# Fitting an antibody Fv to a Paenibacillus ankyrin repeat protein

Our target is an ankyrin repeat domain-containing protein from Paenibacillus: MCWGWTALHQAVDLSIDGTLQTGGSPGEEPVDILEYLLDRGADVHITDSKGSSPIDVAMSYKSEKIVQFLQEYRPVQPD

Our starting binder is an antibody Fv: VH: EVQLVESGGGLVQPGGSLRLSCATSGFYSDDPNVSWVRQPPGKALEWLGFIILLGPTETTEYSASVKGRFSISRDNSQSILYLQMNTLRAEDSATYYCARVELSGGILNYWGQGTSVTVSS VL: DIVMTQSPSSLAVSAGEKVTMSCKSSQSLFYSNINKNLLAWYQQKPGQSPKLLIYWASTRYSGVPDRFTGSGSGTDFTLTINGVQAEDLAVYYCKQSYDLHTFGGGTKLELK

Computed backbone of the complex, before any changes:
């Protein structure tokens, strides 16, 4: 669906949904690609054409880990 | 184990209405995104519509063939989706599936076993 | 609305042969935000629900044998089965998800 999803929207969706496909449990969602994107300036608040942000995607899945990760992320290398 | 189970199919007269249910279980979220798809006997799959929840926003969309006659809804307290079908016609006779939508690929990666609807003239 | 056209409508092959089938869309399915074509292939065996084989035109879904290969871009897509096996008897559907969803008409694969 072409709703204007950014790489971060997609990475959030794939991290959580990939966990479901493998029978994984809450708390097992990988964050490595999310951290990579965030370190390179991805915006957690940017919205798609329906008004949904990457955080909203995580909230829709009720993924406490990913919501908390995105809400608490702080760049470690200020430029 | 992820499951979707359709129910509520049966025989209905032309012009009638029928509500199908899609019970979901085993998903990480209680609010999975779902499409309805039908298949008349011996014919191709036809996508009917979806219901998508992203944060506070719930979006429904429909194929042109059913828009205005069919509606998709969610039971907020249960892991159940509905397909309300109104003004039924003989060409609506089909097996009806619900399938889980994965948004990034726009794919239907889990399917129910289907429920049969027959609209008799 | 995006129209999906599959050909041939049916074909018959012997076990071990290579099969190709075509899917064409009425407009491009390439989504530049993620550099992927929003095209998937589904397999439906007799009496069963469909199951996902390939997404993003060429990515195999988990558990799908590597004899299934998706290719193409834009408006022209191909599903290839290298070394058809008896369990591959099915109807194969392409589906676009660029603008809502649309299935193609299907290609029925029969074994001689």
């Amino acid at each position: 669906m072409c709703w204007g999803w950014t790489a971060l929207h997609q990475a959030v969706d794939l991290s959580i949904d990939g966990t479901l496909q493998t029978g994984g449990s809450p708390g097992e969602e990988p964050v490595d690609i999310l951290e990579y994107l965030l370190d390179r300036g991805a915006d957690v608040h940017i919205t798609d054409s329906k008004g949904s942000s990457p955080i909203d995607v995580a909230m829709s899945y009720k993924s406490e880990k990913i919501v908390q990760f995105l809400q608490e992320y702080r760049p470690v290398q200020p430029d | 184990e992820v499951q979707l189970v359709e129910s509520g199919g049966g025989l209905v007269q032309p012009g009638g209405s029928l509500r199908l249910s899609c019970a979901t279980s085993g998903f990480y979220s209680d609010d999975p995104n779902v499409s309805w798809v039908r298949q008349p006997p011996g014919k191709a799959l036809e996508w009917l519509g979806f219901i998508i929840l992203l944060g506070p926003t719930e979006t429904t969309e429909y194929s042109a063939s059913v828009k205005g006659r069919f509606s998709i809804s969610r039971d907020n307290s249960q892991s159940i989706l509905y397909l309300q079908m109104n003004t039924l016609r003989a060409e609506d006779s089909a097996t009806y599936y619900c399938a889980r939508v994965e948004l990034s690929g726009g794919i239907l990666n889990y399917w129910g076993q289907g429920t049969s609807v027959t609209v008799s003239s | 609305d995006i129209v999906m056209t599959q050909s041939p409508s049916s074909l018959a092959v012997s076990a071990g042969e290579k099969v190709t089938m075509s899917c064409k869309s009425s407009q491009s399915l390439f989504y530049s935000n993620i550099n992927k074509n929003l095209l998937a292939w589904y397999q439906q065996k007799p009496g069963q629900s469909p199951k996902l084989l390939i997404y993003w035109a060429s990515t195999r879904y988990s558990g799908v044998p590597d004899r299934f290969t998706g290719s193409g871009s834009g408006t022209d897509f191909t599903l290839t089965i290298n070394g058809v096996q008896a369990e591959d008897l099915a109807v194969y559907y392409c589906k676009q998800s660029y603008d809502l969803h649309t299935f193609g008409g299907g290609t029925k694969l029969e074994l001689k």

Binder residues carry HC or LC, for heavy or light chain, and residues without a prefix are the target's. Numbering runs sequentially along each chain. Every structure and every change in binding here is computed, and none is measured.

Let's walk across the site. The target's opening loop, M1 to W5, meets LC Y31, HC F50 and HC L103. A helical stretch bearing Q10, L14 and the acidic D13 and D17 faces CDR-H3, where HC R100 forms a salt bridge with D17. HC Y28 rests against I16 and L20, while CDR-H2 lies along the stretch from S52 to S60.

Each round makes its swaps in the parent sequence, meaning the best design so far.

## 1. HC G55->I

The modeled complex suggests that HC G55->I, versus the starting design, greatly tightens binding. Glycine offers only backbone hydrogen bonds, to D56 and S60. Isoleucine bonds through its backbone to S52 and S60, and lays a branched side chain against D56 and M59. Next door, HC P56 settles against G51.

The added packing plausibly outweighs the polar contacts that disappear, including the salt bridge from HC D31 to K62. This variant becomes the parent sequence.

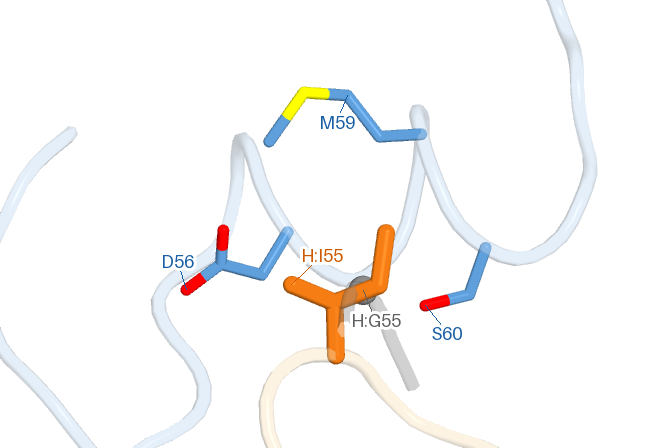
HC G55->I beside D56, M59 and S60, with the old side chain in gray, the new one in orange and the target's residues in blue. Dashes in these pictures mark polar contacts in a single prediction; the text goes by what most predictions agree on, which may be fewer bonds.

## 2. HC N33->L

Taken on its own, HC N33->L appears to disfavor predicted binding heavily. This CDR-H1 asparagine only grazes Y61, and the leucine variant cannot be placed reliably on the target, so contacts don't explain the loss. Perhaps the polar amide helps shape the loop. We keep asparagine.

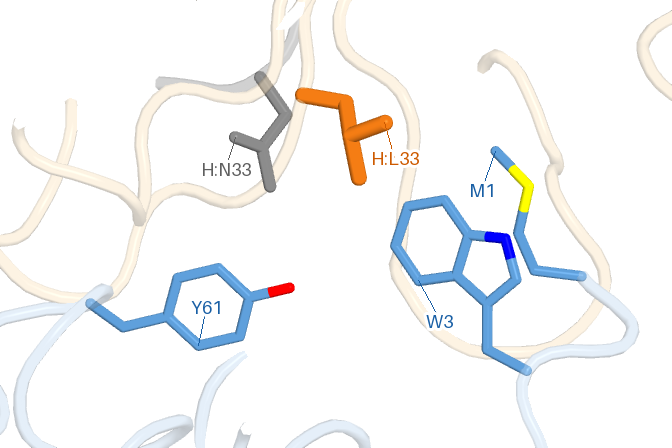
HC N33->L laid onto the parent's pose, near M1, W3 and Y61.

## 3. HC P56->V and LC Y31->D

In the variant with HC P56->V and LC Y31->D, the binder's predicted hold on the target is far weaker. In the parent, the proline touches G51, while the tyrosine lies against C2 and hydrogen bonds to the backbone of G4.

The variant gives no trustworthy complex. Removing proline may relax CDR-H2, and aspartate lacks tyrosine's ring and reach, but we can't separate those effects. Neither swap stays.

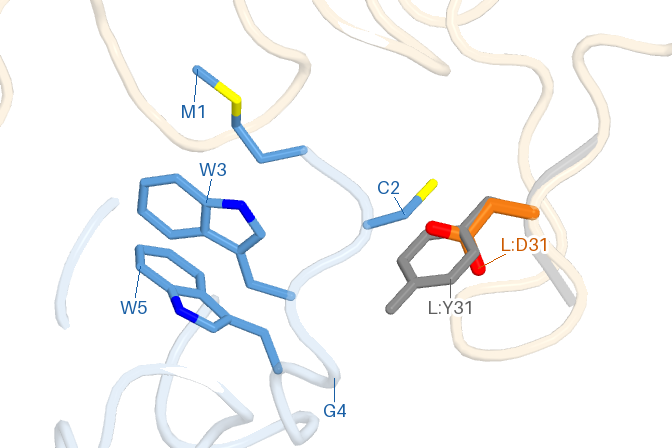
LC Y31->D laid onto the parent's pose, beside M1 through W5.

## 4. HC S29->A and LC I34->K

Here the binder is modified through HC S29->A and LC I34->K, and its computed affinity falls steeply. The serine in CDR-H1 sits against Y61 and K62, and the isoleucine in CDR-L1 against Q10. Alanine removes a hydroxyl, and lysine brings a long, charged side chain. Either could be costly, but the variant's placement is too uncertain to say. The parent sequence stands.

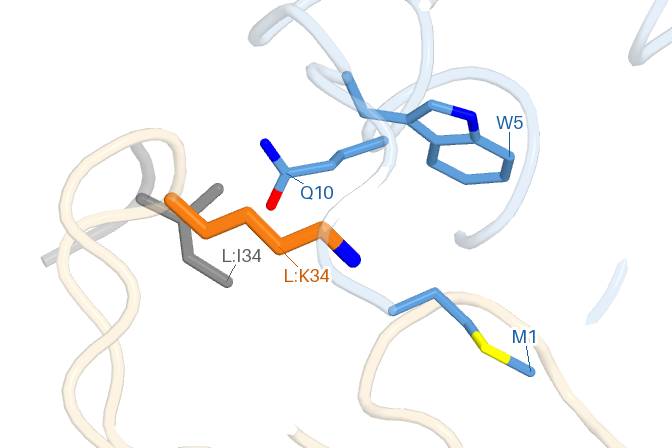
LC I34->K laid onto the parent's pose, near M1, W5 and Q10.

## 5. HC S29->L and HC T57->I

A quick pass on HC S29->L with HC T57->I: the pair seems to hurt predicted binding badly. Leucine replaces the serine beside Y61 and K62, and isoleucine replaces a CDR-H2 threonine that just brushes K50. Again, no dependable pose emerges.

Both replacements of HC S29 remove its hydroxyl, which may matter, although each comes with a second swap. We drop this pair.

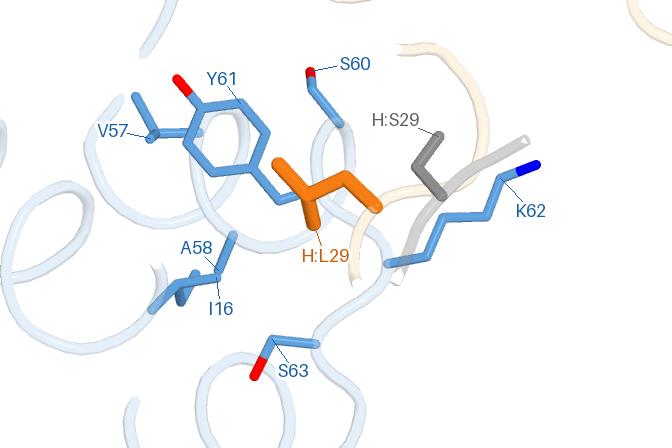
HC S29->L laid onto the parent's pose, with nearby residues including S60, Y61 and K62.

## 6. HC I55->H and LC Y31->V

The modeled complex suggests that HC I55->H with LC Y31->V, versus the parent sequence, loosens binding. Histidine preserves isoleucine's backbone bonds and its packing against D56 and M59, and adds a hydrogen bond to D56. Valine, however, scarcely reaches C2 and loses tyrosine's bond to G4.

That makes the missing tyrosine the likelier cause, though HC P56 also leaves G51. Neither swap goes forward.

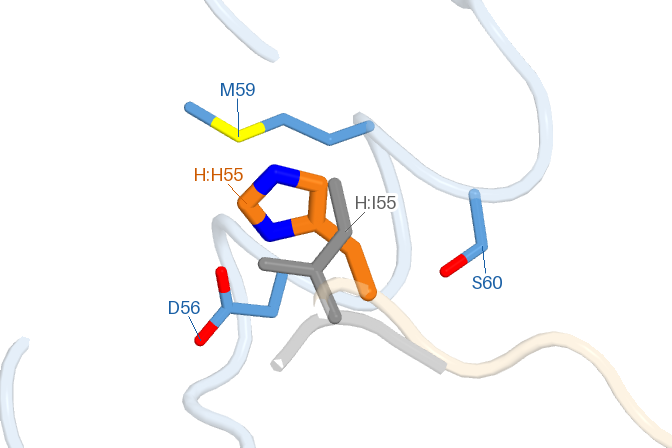
HC I55->H beside D56, M59 and S60.

## 7. HC D31->N and HC L53->Y

Taken together, HC D31->N and HC L53->Y appear to favor binding in the model. The aspartate in CDR-H1 only skims K62, and the neutral asparagine has no lasting target contact. In CDR-H2, tyrosine brushes S60 as lightly as leucine does. Elsewhere, LC L38 loses touch with M1.

These contacts don't explain the gain, and neither swap can claim it alone. Both enter the parent sequence.

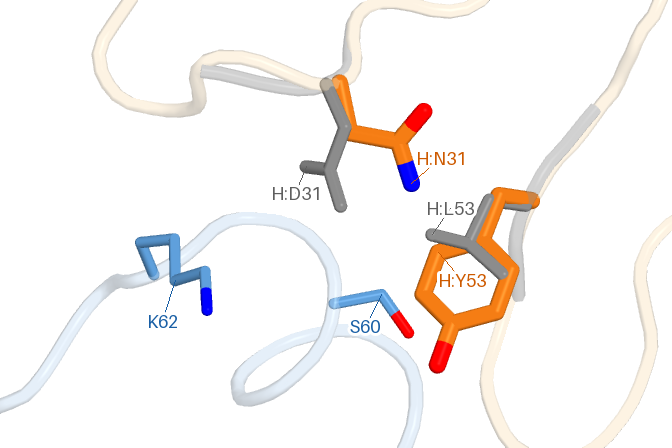
HC L53->Y and HC D31->N, with S60 and K62.

## 8. HC S104->V and LC H101->F

With HC S104->V and LC H101->F, the binder's modeled hold on the target is weaker. In CDR-H3, valine gives up serine's side-chain hydrogen bond to D13, keeps the backbone one, and extends its packing from Q10 and L14 to W5 and D13. In CDR-L3, phenylalanine reaches M1, where histidine has no steady contact.

Meanwhile, HC F27 leaves L20, and HC L54 loses Y61 and its backbone bond to S52. Local gains may be paid for elsewhere. We set the pair aside.

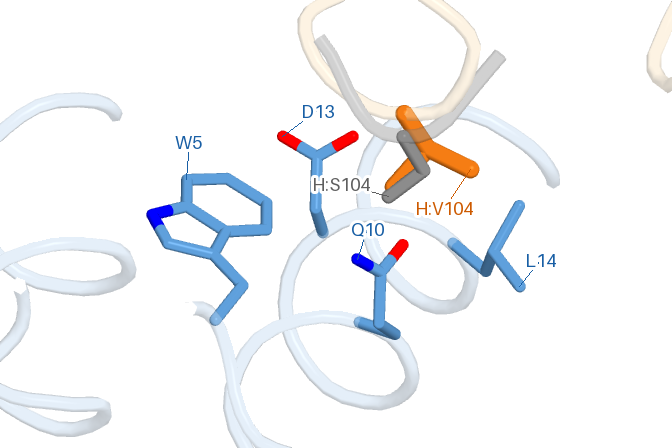
HC S104->V among W5, Q10, D13 and L14.

## 9. LC Y31->W and LC Y61->W

Through LC Y31->W and LC Y61->W the binder acquires larger rings, and its predicted affinity falls sharply. LC W31 spreads over M1, C2 and W5 but lacks tyrosine's hydrogen bond to G4. In CDR-L2, LC W61 rests on Q21 just as tyrosine does. HC F27 loses L20.

More aromatic surface may be a poor substitute for a well-placed hydroxyl, though either swap could be responsible. Both tyrosines stay.

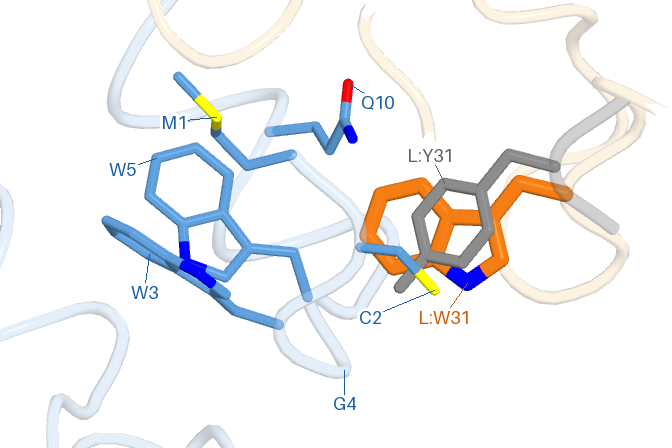
LC Y31->W beside M1 through W5 and Q10.

## 10. HC S104->V and LC I34->D

A quick pass on HC S104->V with LC I34->D: this seems to help predicted binding. Valine trades serine's hydrogen bonds to D13 for broader packing across W5, Q10, D13 and L14. Aspartate replaces a nonpolar contact with a hydrogen bond to Q10, whose amide is a natural partner for a carboxylate. Nearby, LC N33 gains contact with G4 and a bond to the backbone of W5.

The same valine, on the same parent, is part of a losing pair in round 8, so the companion swap matters. We have no test of valine alone. Both swaps join the parent sequence.

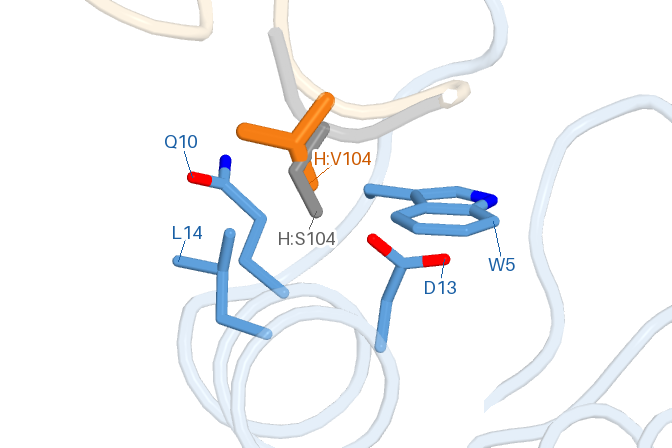
HC S104->V with W5, Q10, D13 and L14 around it.

## 11. HC N33->R and LC Y31->R

The modeled complex suggests that HC N33->R with LC Y31->R loosens binding relative to the new parent sequence. HC R33 reaches beyond asparagine's faint contact, forming a salt bridge with D13 and a hydrogen bond to Y61. LC R31 still touches C2, but bonds to the backbone of M1 in place of W3 and G4.

HC L54 also loses Y61, and HC E102 no longer packs against D17. The new salt bridge apparently cannot cover these costs, and we keep the parent.

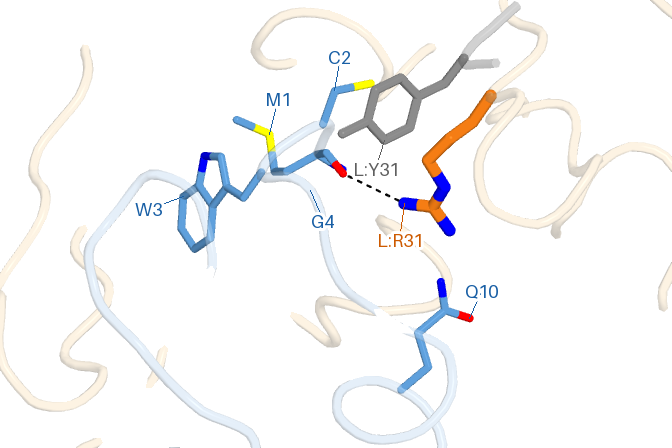
LC Y31->R near M1 through G4 and Q10.

## 12. HC L54->M

Taken on its own, HC L54->M appears to disfavor modeled binding severely. Leucine nestles against V57 and Y61. With methionine the whole pose shifts, and the side chain merely skims A7 and L37. Distant contacts go too, including the hydrogen bond from HC N109 to D17.

Both residues are hydrophobic, so the likely lesson is shape: branched leucine may seat CDR-H2 in a way that flexible methionine cannot. Leucine stays.

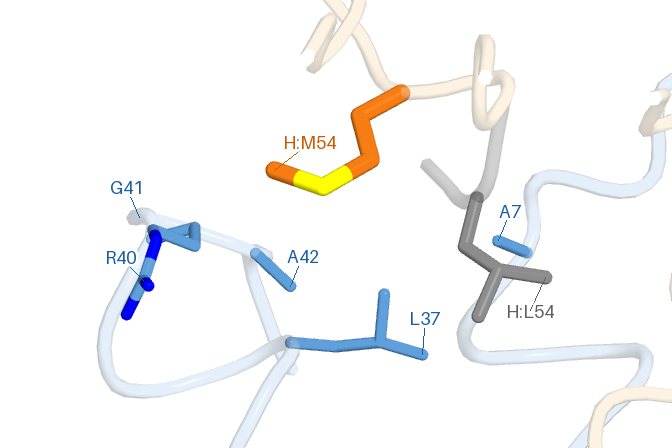
HC L54->M with the parent binder laid onto the new pose, near A7, L37, R40, G41 and A42.

## 13. HC N33->K and LC Y31->V

In the variant with HC N33->K and LC Y31->V, the binder's expected hold on the target is weaker. Lysine, like arginine, gains a salt bridge with D13 and a bond to Y61. Valine hardly meets C2 and forfeits tyrosine's bonds to W3 and G4. HC Y53 and HC L54 lose S60 and Y61, respectively.

We can't tell whether the positive charge is harmful or its benefit is masked by losing tyrosine. Neither swap is kept.

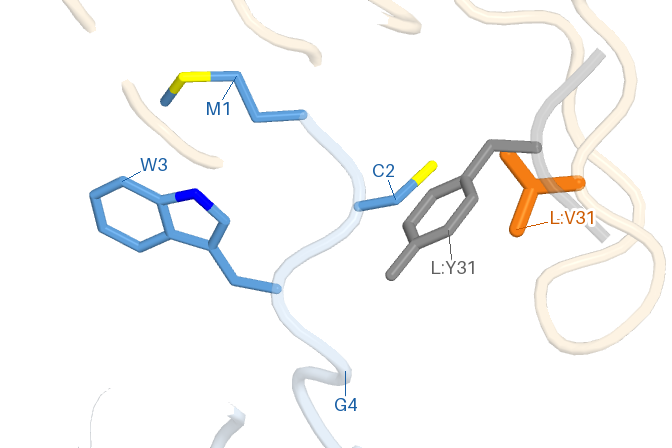
LC Y31->V beside M1, C2, W3 and G4.

## 14. HC E102->Q and HC I107->P

It is through HC E102->Q and HC I107->P that CDR-H3 is modified, and computed affinity falls. Glutamate sits close to the like-charged D13 and D17. Glutamine removes that repulsion and hydrogen bonds to Q21.

Neither isoleucine nor proline at HC position 107 steadily touches the target, but proline constrains the backbone and may distort the loop. That would fit HC L103 losing M1, although glutamine could contribute too. The parent sequence is unchanged.

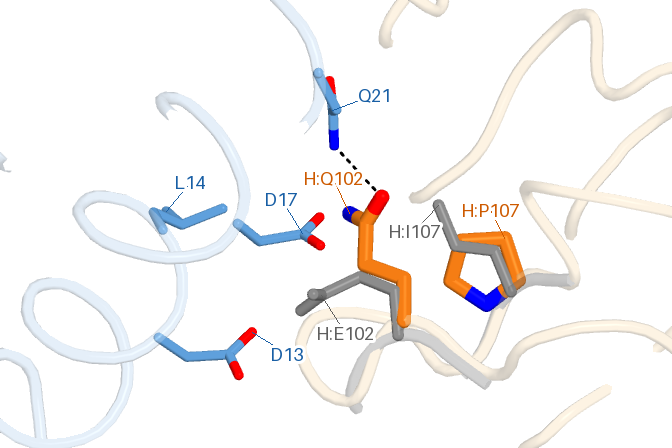
HC E102->Q and HC I107->P, with D13, L14, D17 and Q21.

## 15. HC N109->H

A quick pass on HC N109->H: it seems to hurt predicted binding. This CDR-H3 asparagine hydrogen bonds to D17, whereas histidine finds no stable target contact, and HC L54 slips off Y61. The bulkier ring probably can't put a donor where the amide does. We retain asparagine.

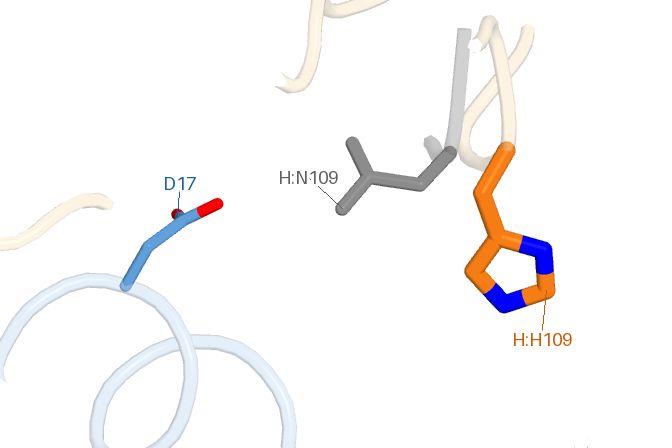
HC N109->H near D17.

## 16. HC I55->A and HC V104->S

The modeled complex suggests that HC I55->A with HC V104->S, versus the parent sequence, greatly loosens binding. Alanine keeps the backbone bonds and the contact with D56 but no longer reaches M59. Serine regains its hydrogen bonds to D13, while its packing shrinks to L14.

Hydrogen bonds also appear elsewhere, so lost packing is the likelier explanation, though we can't divide the cost between the swaps. Both are discarded.

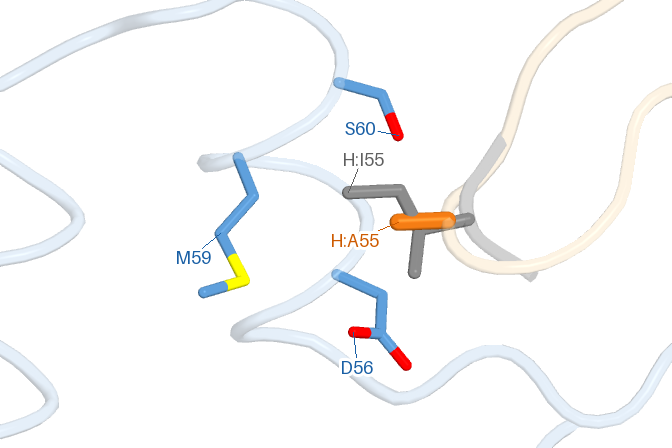
HC I55->A beside D56, M59 and S60.

## What this target wants

The best design overall comes from round 10: VH: EVQLVESGGGLVQPGGSLRLSCATSGFYSDNPNVSWVRQPPGKALEWLGFIIYLIPTETTEYSASVKGRFSISRDNSQSILYLQMNTLRAEDSATYYCARVELVGGILNYWGQGTSVTVSS VL: DIVMTQSPSSLAVSAGEKVTMSCKSSQSLFYSNDNKNLLAWYQQKPGQSPKLLIYWASTRYSGVPDRFTGSGSGTDFTLTINGVQAEDLAVYYCKQSYDLHTFGGGTKLELK

It carries HC D31->N, HC L53->Y, HC G55->I, HC S104->V and LC I34->D. Its interface is confidently modeled, and its predicted binding is far better than the starting design's.

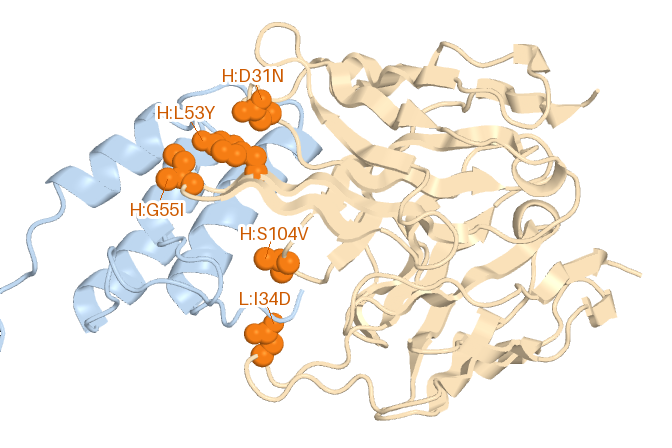
The whole final complex, with the target in pale blue, the binder in pale orange and side chains that differ from the start as orange spheres.

The clearest lessons come from single swaps. The predictions favor branched hydrophobic side chains in CDR-H2, with HC L54 against V57 and Y61, and HC I55 against D56 and M59. They also favor small amides at HC N109, which joins HC R100 in engaging D17, and at HC N33, whose role remains unclear.

Paired swaps give more tentative advice. The target's opening loop seems to want a ring with a hydroxyl at LC Y31, since every variant replacing it fares worse. Around Q10, the predictions favor compact, nonpolar HC V104 together with the hydrogen bond acceptor LC D34. Near S60 and Y61, they favor keeping small, polar HC S29, and taking HC N31 and HC Y53 as a pair.

They argue against methionine at HC position 54, leucine at HC position 33 and a tiny residue at HC position 55. Finally, be wary of an extra salt bridge or a bigger ring that comes at the expense of existing contacts: on this surface, the predictions favor keeping the surrounding loops seated.